Student: I'm looking at a site where a greasy helix face (Leu56, Leu57, Ile60 and Leu64) sits among charges: Arg53 and Glu58 nearby, Asp41 and Asp75 on neighbouring loop and strand. A binder must bury the first without stranding the second. The target is the polymerase nucleotidyl transferase domain-containing protein from Sphingobium, possibly just one domain of it. The binder is an antibody Fv, numbered sequentially along each chain.
Target: MTREEAIARIKPHEAELRAAGITSLALFGSVARGEARADSDVDLMCEIDSNSRMGLLEFIGVQLQLADFMQNPVDLVERAAMRPRIRAAAESDMVAIF
Starting VH and VL: VH: EVQLLESGGGLVQPGGSLRLSCAASGFTLNKYFMMWVRQAPGKGLEWVSGIVYSGSSTVYADSVKGRFTISRDNSKNTLYLQMNSLRAEDTAVYYCAYWYFDRRSDTSTWIWGQGTMVTVSS VL: DIQMTQSPSTLSASVGDRVTITCRASQSIYSNLAWYQQKPGKAPKLLIYKASTLESGVPSRFSGSGSGTEFTLTISSLQPDDFATYYCQQDRYTITFGQGTKVEIK

Here is the predicted structure of the unmutated complex.
């Protein structure tokens, strides 16, 4: 899946994702770098509204929703939960969706 | 429809080790947050551990942290639980499970395996 | 981990009774609480999520209330299908179940 295709599949759902508590969403990893193979996973980094009080099962639900939009496996991570070195690497590669 | 089959349970002495396996049959399992849940005889449910689809992040209940290791091999469609330093209170049926959201019916459910019995007894 | 304490552990009731089950969290979980019904040999069925939202397809005789540390599941008029074990479950950071409440026929 290309970077442009990934953005096109997710962007129409921005309002729905914001209603769930997602305040930002970005590609990172191989898709963001343009190095993805056809079977590559899509790495997404999000920020969550501190007032949303999203639980673990709701977060899993959002990940499954994104995988459905993408028709592709998705690895969703929260920016605040990433270890600092890993977060910095992801931020150096990231491409914002919203 | 996905089916989950646990194996690797048995009788073990305190301080021993076991490795549980959960074989999934189903086309899309590799995109799920996978979990282990246990139920001691005559007791309630206890969530043990979870692992994100990629294997990059894991979470554990305090009762098993440092002793148990969850892992997955997506190429084999299999989930694992390495159990070390076993105690009598770890005696339970162990189930693998995942959270499934059915967009057609707008419902959520646990998908649950058959279970494998682990008995820790001297 | 957040401890979840249910009461009562066992409840005897008749069809038509109003049944109330209480769940207490050891620290605030806001509204990140779900209620499940489990029958022997089956996976738990979700009834209520976010403390008070009824899952699709669940009968309206089930309701949930509470926030913070204290939560209640109510069955307004118990039906034969409702004899089961009920669990509360928090998912604020990890997942913790209450010890369960068995609802038995009187």
């Amino acid at each position: 899946m290309t970077r442009e295709e990934a953005i096109a599949r997710i962007k129409p759902h921005e309002a729905e994702l914001r209603a769930a508590g997602i305040t930002s969403l970005a590609l990172f990893g191989s898709v963001a770098r343009g190095e993805a193979r056809a079977d590559s996973d899509v790495d997404l980094m999000c920020e969550i509204d501190s007032n949303s009080r999203m639980g673990l099962l709701e977060f899993i639900g959002v990940q499954l929703q994104l995988a459905d939009f993408m028709q592709n496996p998705v690895d969703l991570v929260e920016r605040a939960a990433m270890r600092p070195r890993i977060r910095a690497a992801a931020e150096s590669d990231m491409v914002a969706i919203f | 429809e996905v089916q989950l089959l646990e194996s690797g349970g048995g009788l073990v002495q305190p301080g021993g080790s076991l490795r549980l396996s959960c074989a999934a049959s189903g086309f899309t399992l590799n995109k799920y947050f996978m979990m282990w849940v246990r139920q001691a005889p005559g007791k309630g449910l206890e969530w043990v551990s979870g692992i994100v689809y990629s294997g990059s992040s894991t979470v554990y209940a305090d009762s098993v942290k440092g002793r148990f290791t969850i892992s997955r091999d997506n190429s084999k469609n299999t989930l694992y639980l390495q159990m070390n330093s076993l105690r009598a209170e770890d005696t339970a049926v162990y189930y693998c499970a995942y959270w499934y959201f059915d967009r057609r019916s707008d419902t959520s459910t646990w998908i649950w395996g058959q279970g494998t019995m682990v008995t820790v007894s001297s | 981990d957040i401890q979840m304490t249910q009461s009562p552990s066992t409840l005897s009731a008749s069809v038509g009774d109003r049944v109330t089950i209480t769940c207490r969290a050891s620290q605030s979980i806001y509204s990140n609480l779900a209620w499940y019904q489990q029958k022997p040999g089956k996976a738990p069925k979700l009834l209520i999520y976010k403390a008070s939202t009824l899952e699709s397809g669940v009968p309206s005789r089930f309701s949930g209330s509470g926030s913070g540390t204290e939560f209640t599941l109510t069955i307004s008029s118990l039906q034969p299908d409702d004899f089961a074990t009920y669990y509360c479950q928090q998912d604020r950071y990890t997942i913790t179940f209450g010890q369960g409440t068995k609802v038995e026929i009187k």

Tutor: One caution before we begin: every structure and every verdict here comes from computation, and no assay has measured any of it. In the starting model, VH Tyr32 and Phe33 cover the leucines and Ile60, VH Tyr53 reaches Asp41 and Asp75, and VL Asp91 and Ile95 sit over Leu56 and Leu57.

Student: I would appreciate it if you could let me know whether changing VH tyrosine 32 to serine, VH phenylalanine 33 to isoleucine and VL tyrosine 30 to serine together tends to improve or spoil binding to the target.

Tutor: It is predicted to spoil it, so the starting design remains the working design. In CDR-H1, Tyr32 lies against target Leu64 and Phe33 against Leu56 and Ile60; in CDR-L1, Tyr30 covers Arg53. The model doesn't place the replacements confidently. Losing three aromatic rings probably costs buried surface, though the variant can't say which loss matters most.

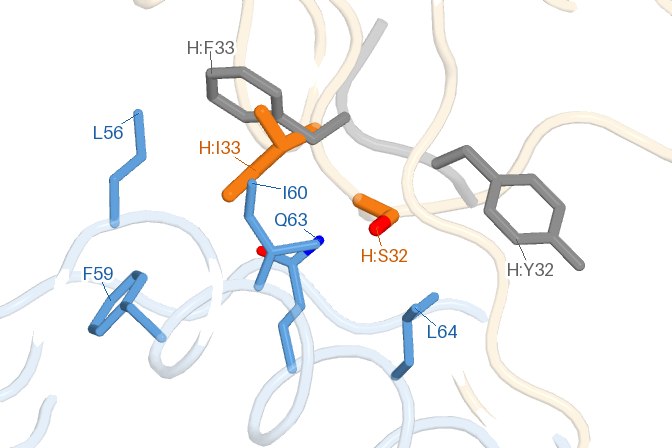
VH phenylalanine 33 to isoleucine and tyrosine 32 to serine, laid onto the earlier pose, with the old side chains gray, the new ones orange and target residues including Leu56, Ile60 and Leu64 blue. Here and below, any dashes link polar atoms that lie close in one sampled model; a bond that most other predictions lack is treated as absent in the text.

Student: How does the pair VH lysine 31 to isoleucine and VH tyrosine 53 to isoleucine look for binding?

Tutor: Poor; binding is predicted to deteriorate, and the working design stands. Lys31, in CDR-H1, only grazes Leu64. Tyr53, in CDR-H2, does more: it hydrogen-bonds to Asp41 and lies against Asp41, Pro73, Val74 and Asp75. Isoleucine can't hydrogen-bond through its side chain, which plausibly suits this acidic edge badly. The new contacts are uncertain, and the two substitutions aren't separated.

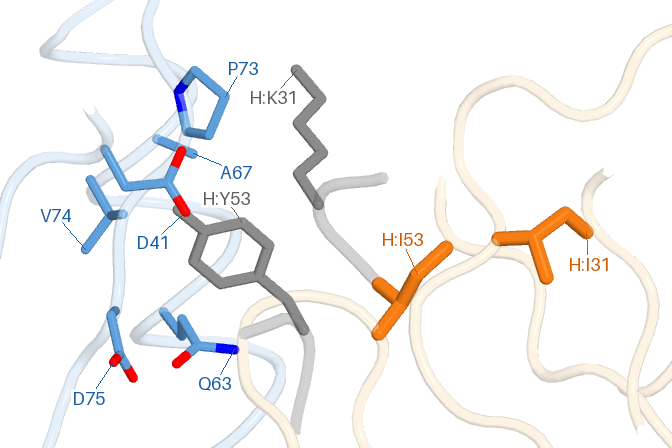
VH tyrosine 53 to isoleucine and lysine 31 to isoleucine, near target residues Asp41, Gln63, Pro73, Val74 and Asp75.

Student: Please excuse the basic question, but what does VH phenylalanine 33 to alanine, on its own, do to affinity for the target?

Tutor: It is predicted to reduce it, so we keep the working design. This time the position is isolated. Phe33 packs against Leu56 and Ile60, and alanine is probably too small to fill that space, although its own pose is uncertain.

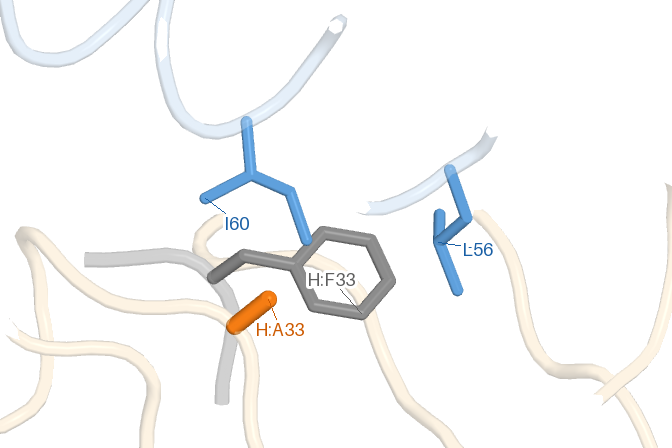
VH phenylalanine 33 to alanine, beside target residues Leu56 and Ile60.

Student: Would VH asparagine 30 to arginine, valine 52 to asparagine and aspartate 106 to glycine leave the binder binding the target any differently from the working design?

Tutor: Yes, more strongly, by prediction, and all three substitutions are carried forward. None of the original residues has a steady target contact. Arg30, in CDR-H1, now forms a salt bridge with Asp41 and rests on Pro73, while Asn52, in CDR-H2, hydrogen-bonds to Asp75. Gly106, in CDR-H3, still touches nothing steadily. Positive and polar groups facing two aspartates are a likely reason for the gain, but the three changes came together.

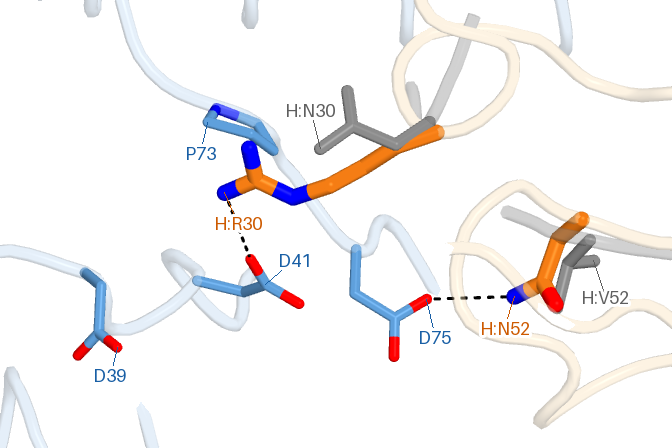
VH asparagine 30 to arginine and valine 52 to asparagine, near target residues Asp39, Asp41, Pro73 and Asp75.

Student: How is the thermodynamic favourability of binding affected by VH tyrosine 32 to aspartate with VH serine 56 to asparagine?

Tutor: It is predicted to go down, and by a lot, so the working design is unchanged. Tyr32 covers Leu64, and Ser56, in CDR-H2, hydrogen-bonds to Asp75. Neither replacement is placed confidently. A charged aspartate is a poor partner for a leucine, which may explain much of the damage, but the serine change can't be ruled out as a contributor.

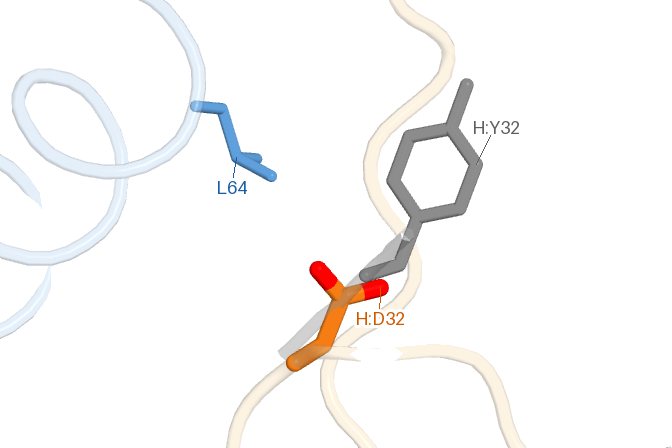
VH tyrosine 32 to aspartate, beside target residue Leu64.

Student: Let me know, please, whether VH phenylalanine 33 to tyrosine combined with VL arginine 92 to proline tends to improve or spoil binding.

Tutor: The prediction is that it spoils it badly, and the working design stays. Phe33 packs on Leu56 and Ile60; Arg92, in CDR-L3, makes only light contact with Arg53, Met54 and Gly55. Both new residues lack a confident pose. Proline restricts the backbone, so it may disturb the loop, but this variant alone can't tell us whether tyrosine 33 is tolerable.

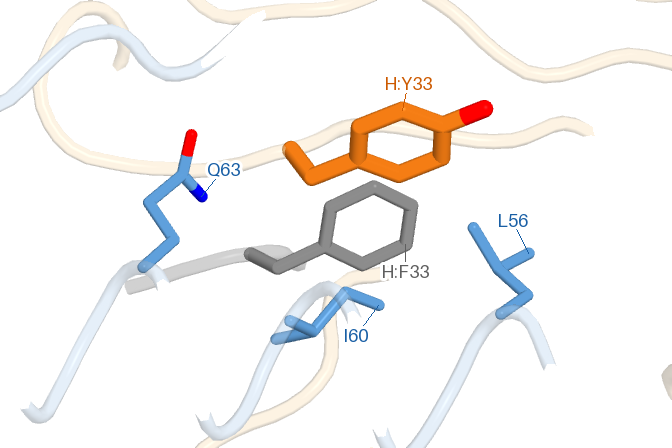
VH phenylalanine 33 to tyrosine, near target residues Leu56, Ile60 and Gln63.

Student: Then how does VL arginine 92 to aspartate look for binding?

Tutor: Promising: binding is predicted to improve, and Asp92 joins the working design. The old arginine sat loosely near the target's own Arg53, like charge near like. Aspartate instead forms a salt bridge with Arg53, and the side chain of VL Lys50 gains hydrogen bonds to the backbone of Ser52 and Arg53. Reversing the charge is the probable benefit.

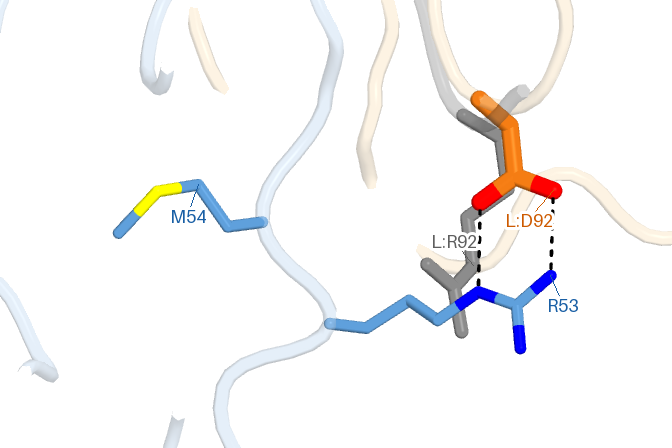
VL arginine 92 to aspartate, near target residues Arg53 and Met54.

Student: What do VH tyrosine 53 to threonine and VL asparagine 32 to aspartate, made together, do to affinity for the target?

Tutor: They are predicted to raise it, and both are kept. Tyr53 gives up its contacts with Asp41 and Pro73, but Thr53 hydrogen-bonds to Asp75 and to the backbone of Val74. In CDR-L1, Asn32 had hydrogen-bonded to the backbone of Arg53; Asp32 forms a salt bridge with that arginine, despite lying near the like-charged Glu58. The added charge pairing plausibly helps, but neither substitution can claim the gain alone.

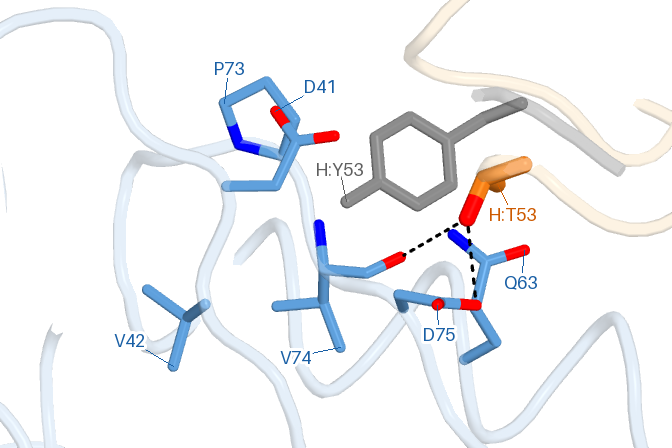
VH tyrosine 53 to threonine, near target residues Asp41, Gln63, Pro73, Val74 and Asp75.

Student: Would VH glycine 55 to arginine bind the target any differently from the working design?

Tutor: Yes, more weakly, by prediction, so glycine stays. That is surprising from the contacts alone. Gly55, in CDR-H2, touches nothing steadily, whereas Arg55 forms salt bridges with Asp43 and Asp75 and lies on Phe28. Meanwhile, Arg30 loses a hydrogen bond to the backbone of Asp39, and Lys31 loses its backbone hydrogen bond to Gln63. Perhaps the bulky arginine unsettles its neighbours, but the contacts don't settle the matter.

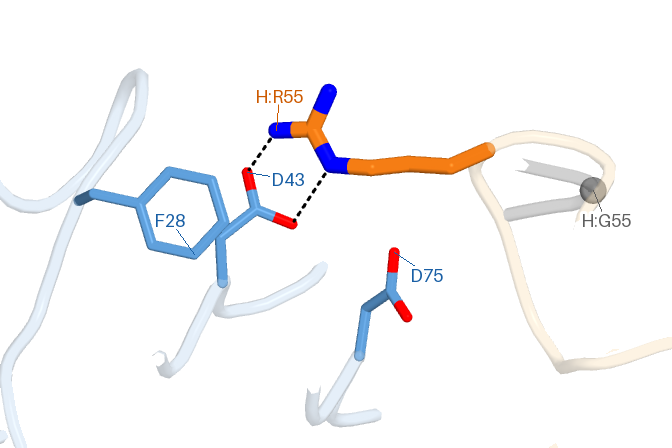
VH glycine 55 to arginine, near target residues Phe28, Asp43 and Asp75.

Student: How is the favourability of binding affected by VH arginine 30 to phenylalanine?

Tutor: It is predicted to fall sharply, so Arg30 remains. Phenylalanine still rests on Pro73, but the salt bridge with Asp41 and the hydrogen bond to the backbone of Asp39 disappear. The backbone bond from Lys31 to Gln63 goes too. An uncharged ring can't replace arginine's charge beside Asp41, which is the likeliest reason.

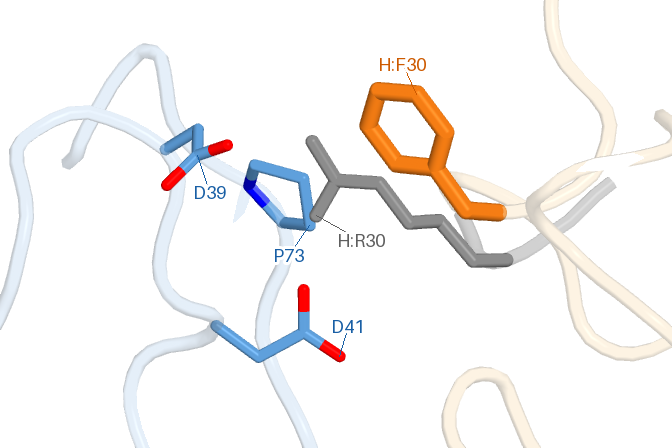
VH arginine 30 to phenylalanine, near target residues Asp39, Asp41 and Pro73.

Student: Does VH tryptophan 110 to leucine tend to improve or spoil binding?

Tutor: It is predicted to spoil it severely, and the working design keeps its tryptophan. Trp110, in CDR-H3, packs on Leu57. Leucine is also hydrophobic but much smaller, so lost surface is a reasonable inference; its pose is not confident.

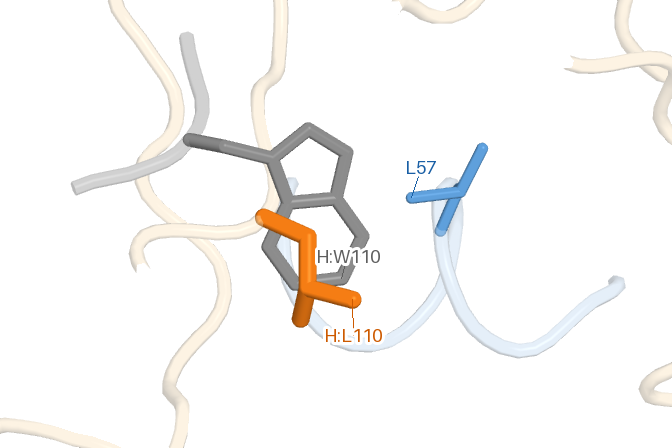
VH tryptophan 110 to leucine, beside target residue Leu57.

Student: How do VH threonine 53 to methionine, VH tyrosine 100 to histidine and VL isoleucine 95 to leucine look as a set?

Tutor: Poor; binding is predicted to weaken, and none is kept. Met53 loses the hydrogen bonds to Asp75 and the Val74 backbone, leaving only glancing contacts. His100, in CDR-H3, grazes Leu64 just as Tyr100 did, and Leu95, in CDR-L3, still packs on Leu56 and Leu57. Elsewhere, VL Asp92 loses its salt bridge with Arg53. Methionine's inability to replace threonine's hydrogen bonds may contribute, but the set doesn't isolate it.

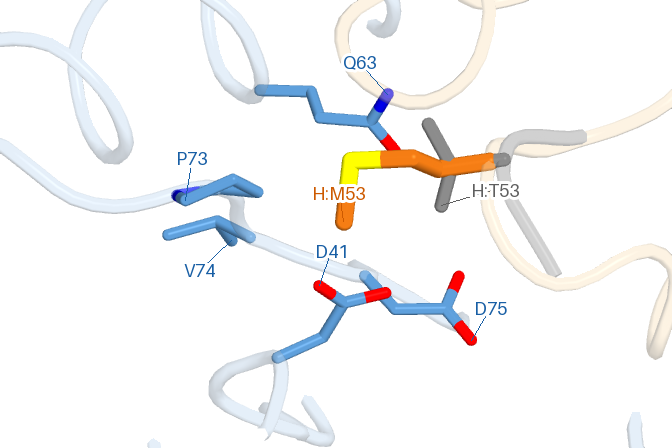
VH threonine 53 to methionine, near target residues Asp41, Gln63, Pro73, Val74 and Asp75.

Student: What does VL aspartate 91 to proline do to affinity?

Tutor: It is predicted to reduce it greatly, so Asp91 stays. This CDR-L3 residue lies against Gly55 and Leu57, its side chain hydrogen-bonds to the backbone of Leu56 and Leu57, and its own backbone bonds with that of Leu56. Proline has neither the acid group nor a backbone N–H to offer, a likely cause, though its pose is uncertain.

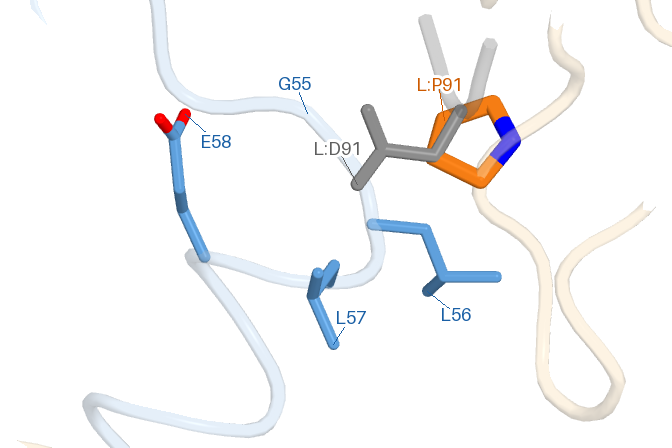
VL aspartate 91 to proline, near target residues Gly55, Leu56, Leu57 and Glu58.

Student: Would VH phenylalanine 33 to tyrosine, now paired with VH phenylalanine 101 to threonine, bind any differently from the working design?

Tutor: Yes, more strongly, by prediction, and both substitutions are carried forward. Tyr33 keeps the packing on Leu56 and Ile60. In CDR-H3, Phe101 only brushes Leu64, and Thr101 brushes Gly61 and Leu64. Those contacts barely change, so they don't explain the gain. They do show that tyrosine 33 can fit, whatever happened in its earlier pairing with proline.

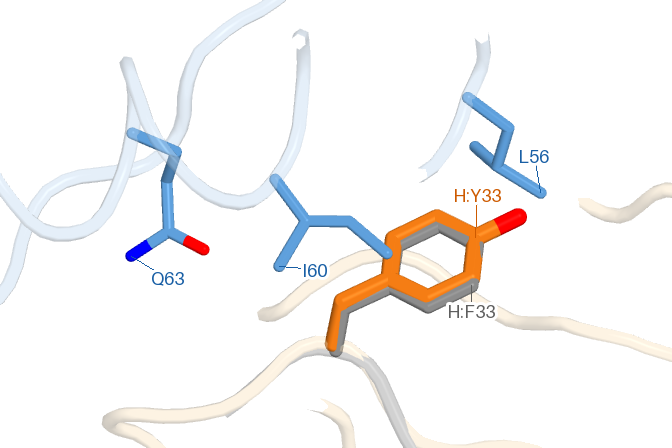
VH phenylalanine 33 to tyrosine, near target residues Leu56, Ile60 and Gln63.

Student: And how is favourability affected by VH tyrosine 32 to tryptophan, VL tyrosine 30 to phenylalanine and VL aspartate 92 to glycine?

Tutor: It is predicted to go down, so the working design stands. Trp32 still packs on Leu64 and Phe30 on Arg53. Gly92 gains a backbone hydrogen bond with Leu56 but loses the salt bridge with Arg53, while Asp91 loses its backbone bond with Leu56. The missing charge at 92 is a plausible culprit, not an isolated one.

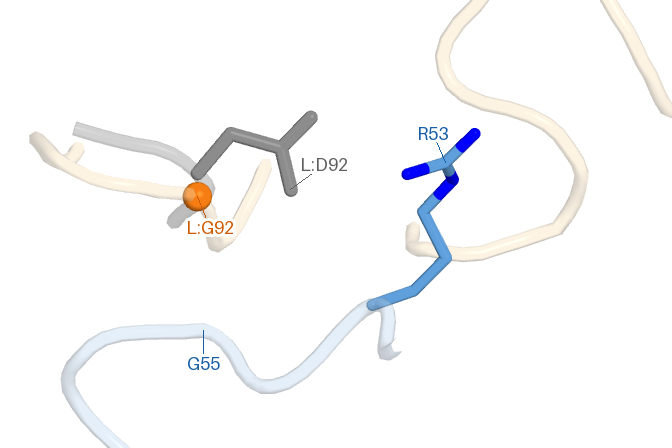
VL aspartate 92 to glycine, near target residues Arg53 and Gly55.

Student: Which design is best overall, then?

Tutor: The one carrying VH Arg30, Tyr33, Asn52, Thr53, Thr101 and Gly106, with VL Asp32 and Asp92. It is predicted to bind far better than the start, with moderate confidence in its modelled interface.
Final VH and VL: VH: EVQLLESGGGLVQPGGSLRLSCAASGFTLRKYYMMWVRQAPGKGLEWVSGINTSGSSTVYADSVKGRFTISRDNSKNTLYLQMNSLRAEDTAVYYCAYWYTDRRSGTSTWIWGQGTMVTVSS VL: DIQMTQSPSTLSASVGDRVTITCRASQSIYSDLAWYQQKPGKAPKLLIYKASTLESGVPSRFSGSGSGTEFTLTISSLQPDDFATYYCQQDDYTITFGQGTKVEIK

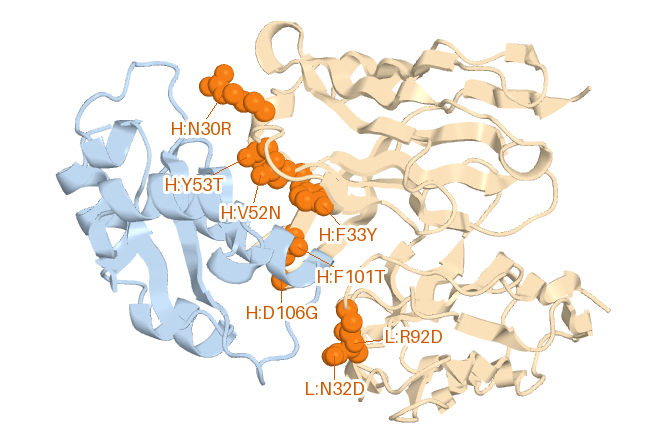
The whole final complex, target pale blue and binder pale orange, with side chains that differ from the start, such as VH Arg30 and VL Asp92, as orange spheres near target residues including Asp41 and Arg53.

Student: So what does this target want from a binder?

Tutor: For the greasy helix face, the predictions favour large side chains. VH 33 wants an aromatic ring against Leu56 and Ile60: alanine alone loses, and tyrosine fits in one pairing but not in the other. VH 110 wants tryptophan over Leu57. At VH 32, tyrosine outlasts serine, aspartate and tryptophan, though each came with other changes.

Around that face, the predictions favour matching charge and polarity. VH 30 wants arginine for Asp41, and VL 92 wants aspartate for Arg53. VL Asp32 probably supports the same pairing. Small polar residues at VH 52 and 53 suit Asp75, with less certainty because their changes came in groups. VL 91 should stay aspartate, bonded to the helix backbone.

What to avoid is proline at VL 91, a shrunken side chain at VH 33 or 110, and an uncharged ring at VH 30. Be wary, too, of hydrophobic side chains at VH 53, and of assuming that extra salt bridges always help: arginine at VH 55 gains two and is still predicted to bind worse.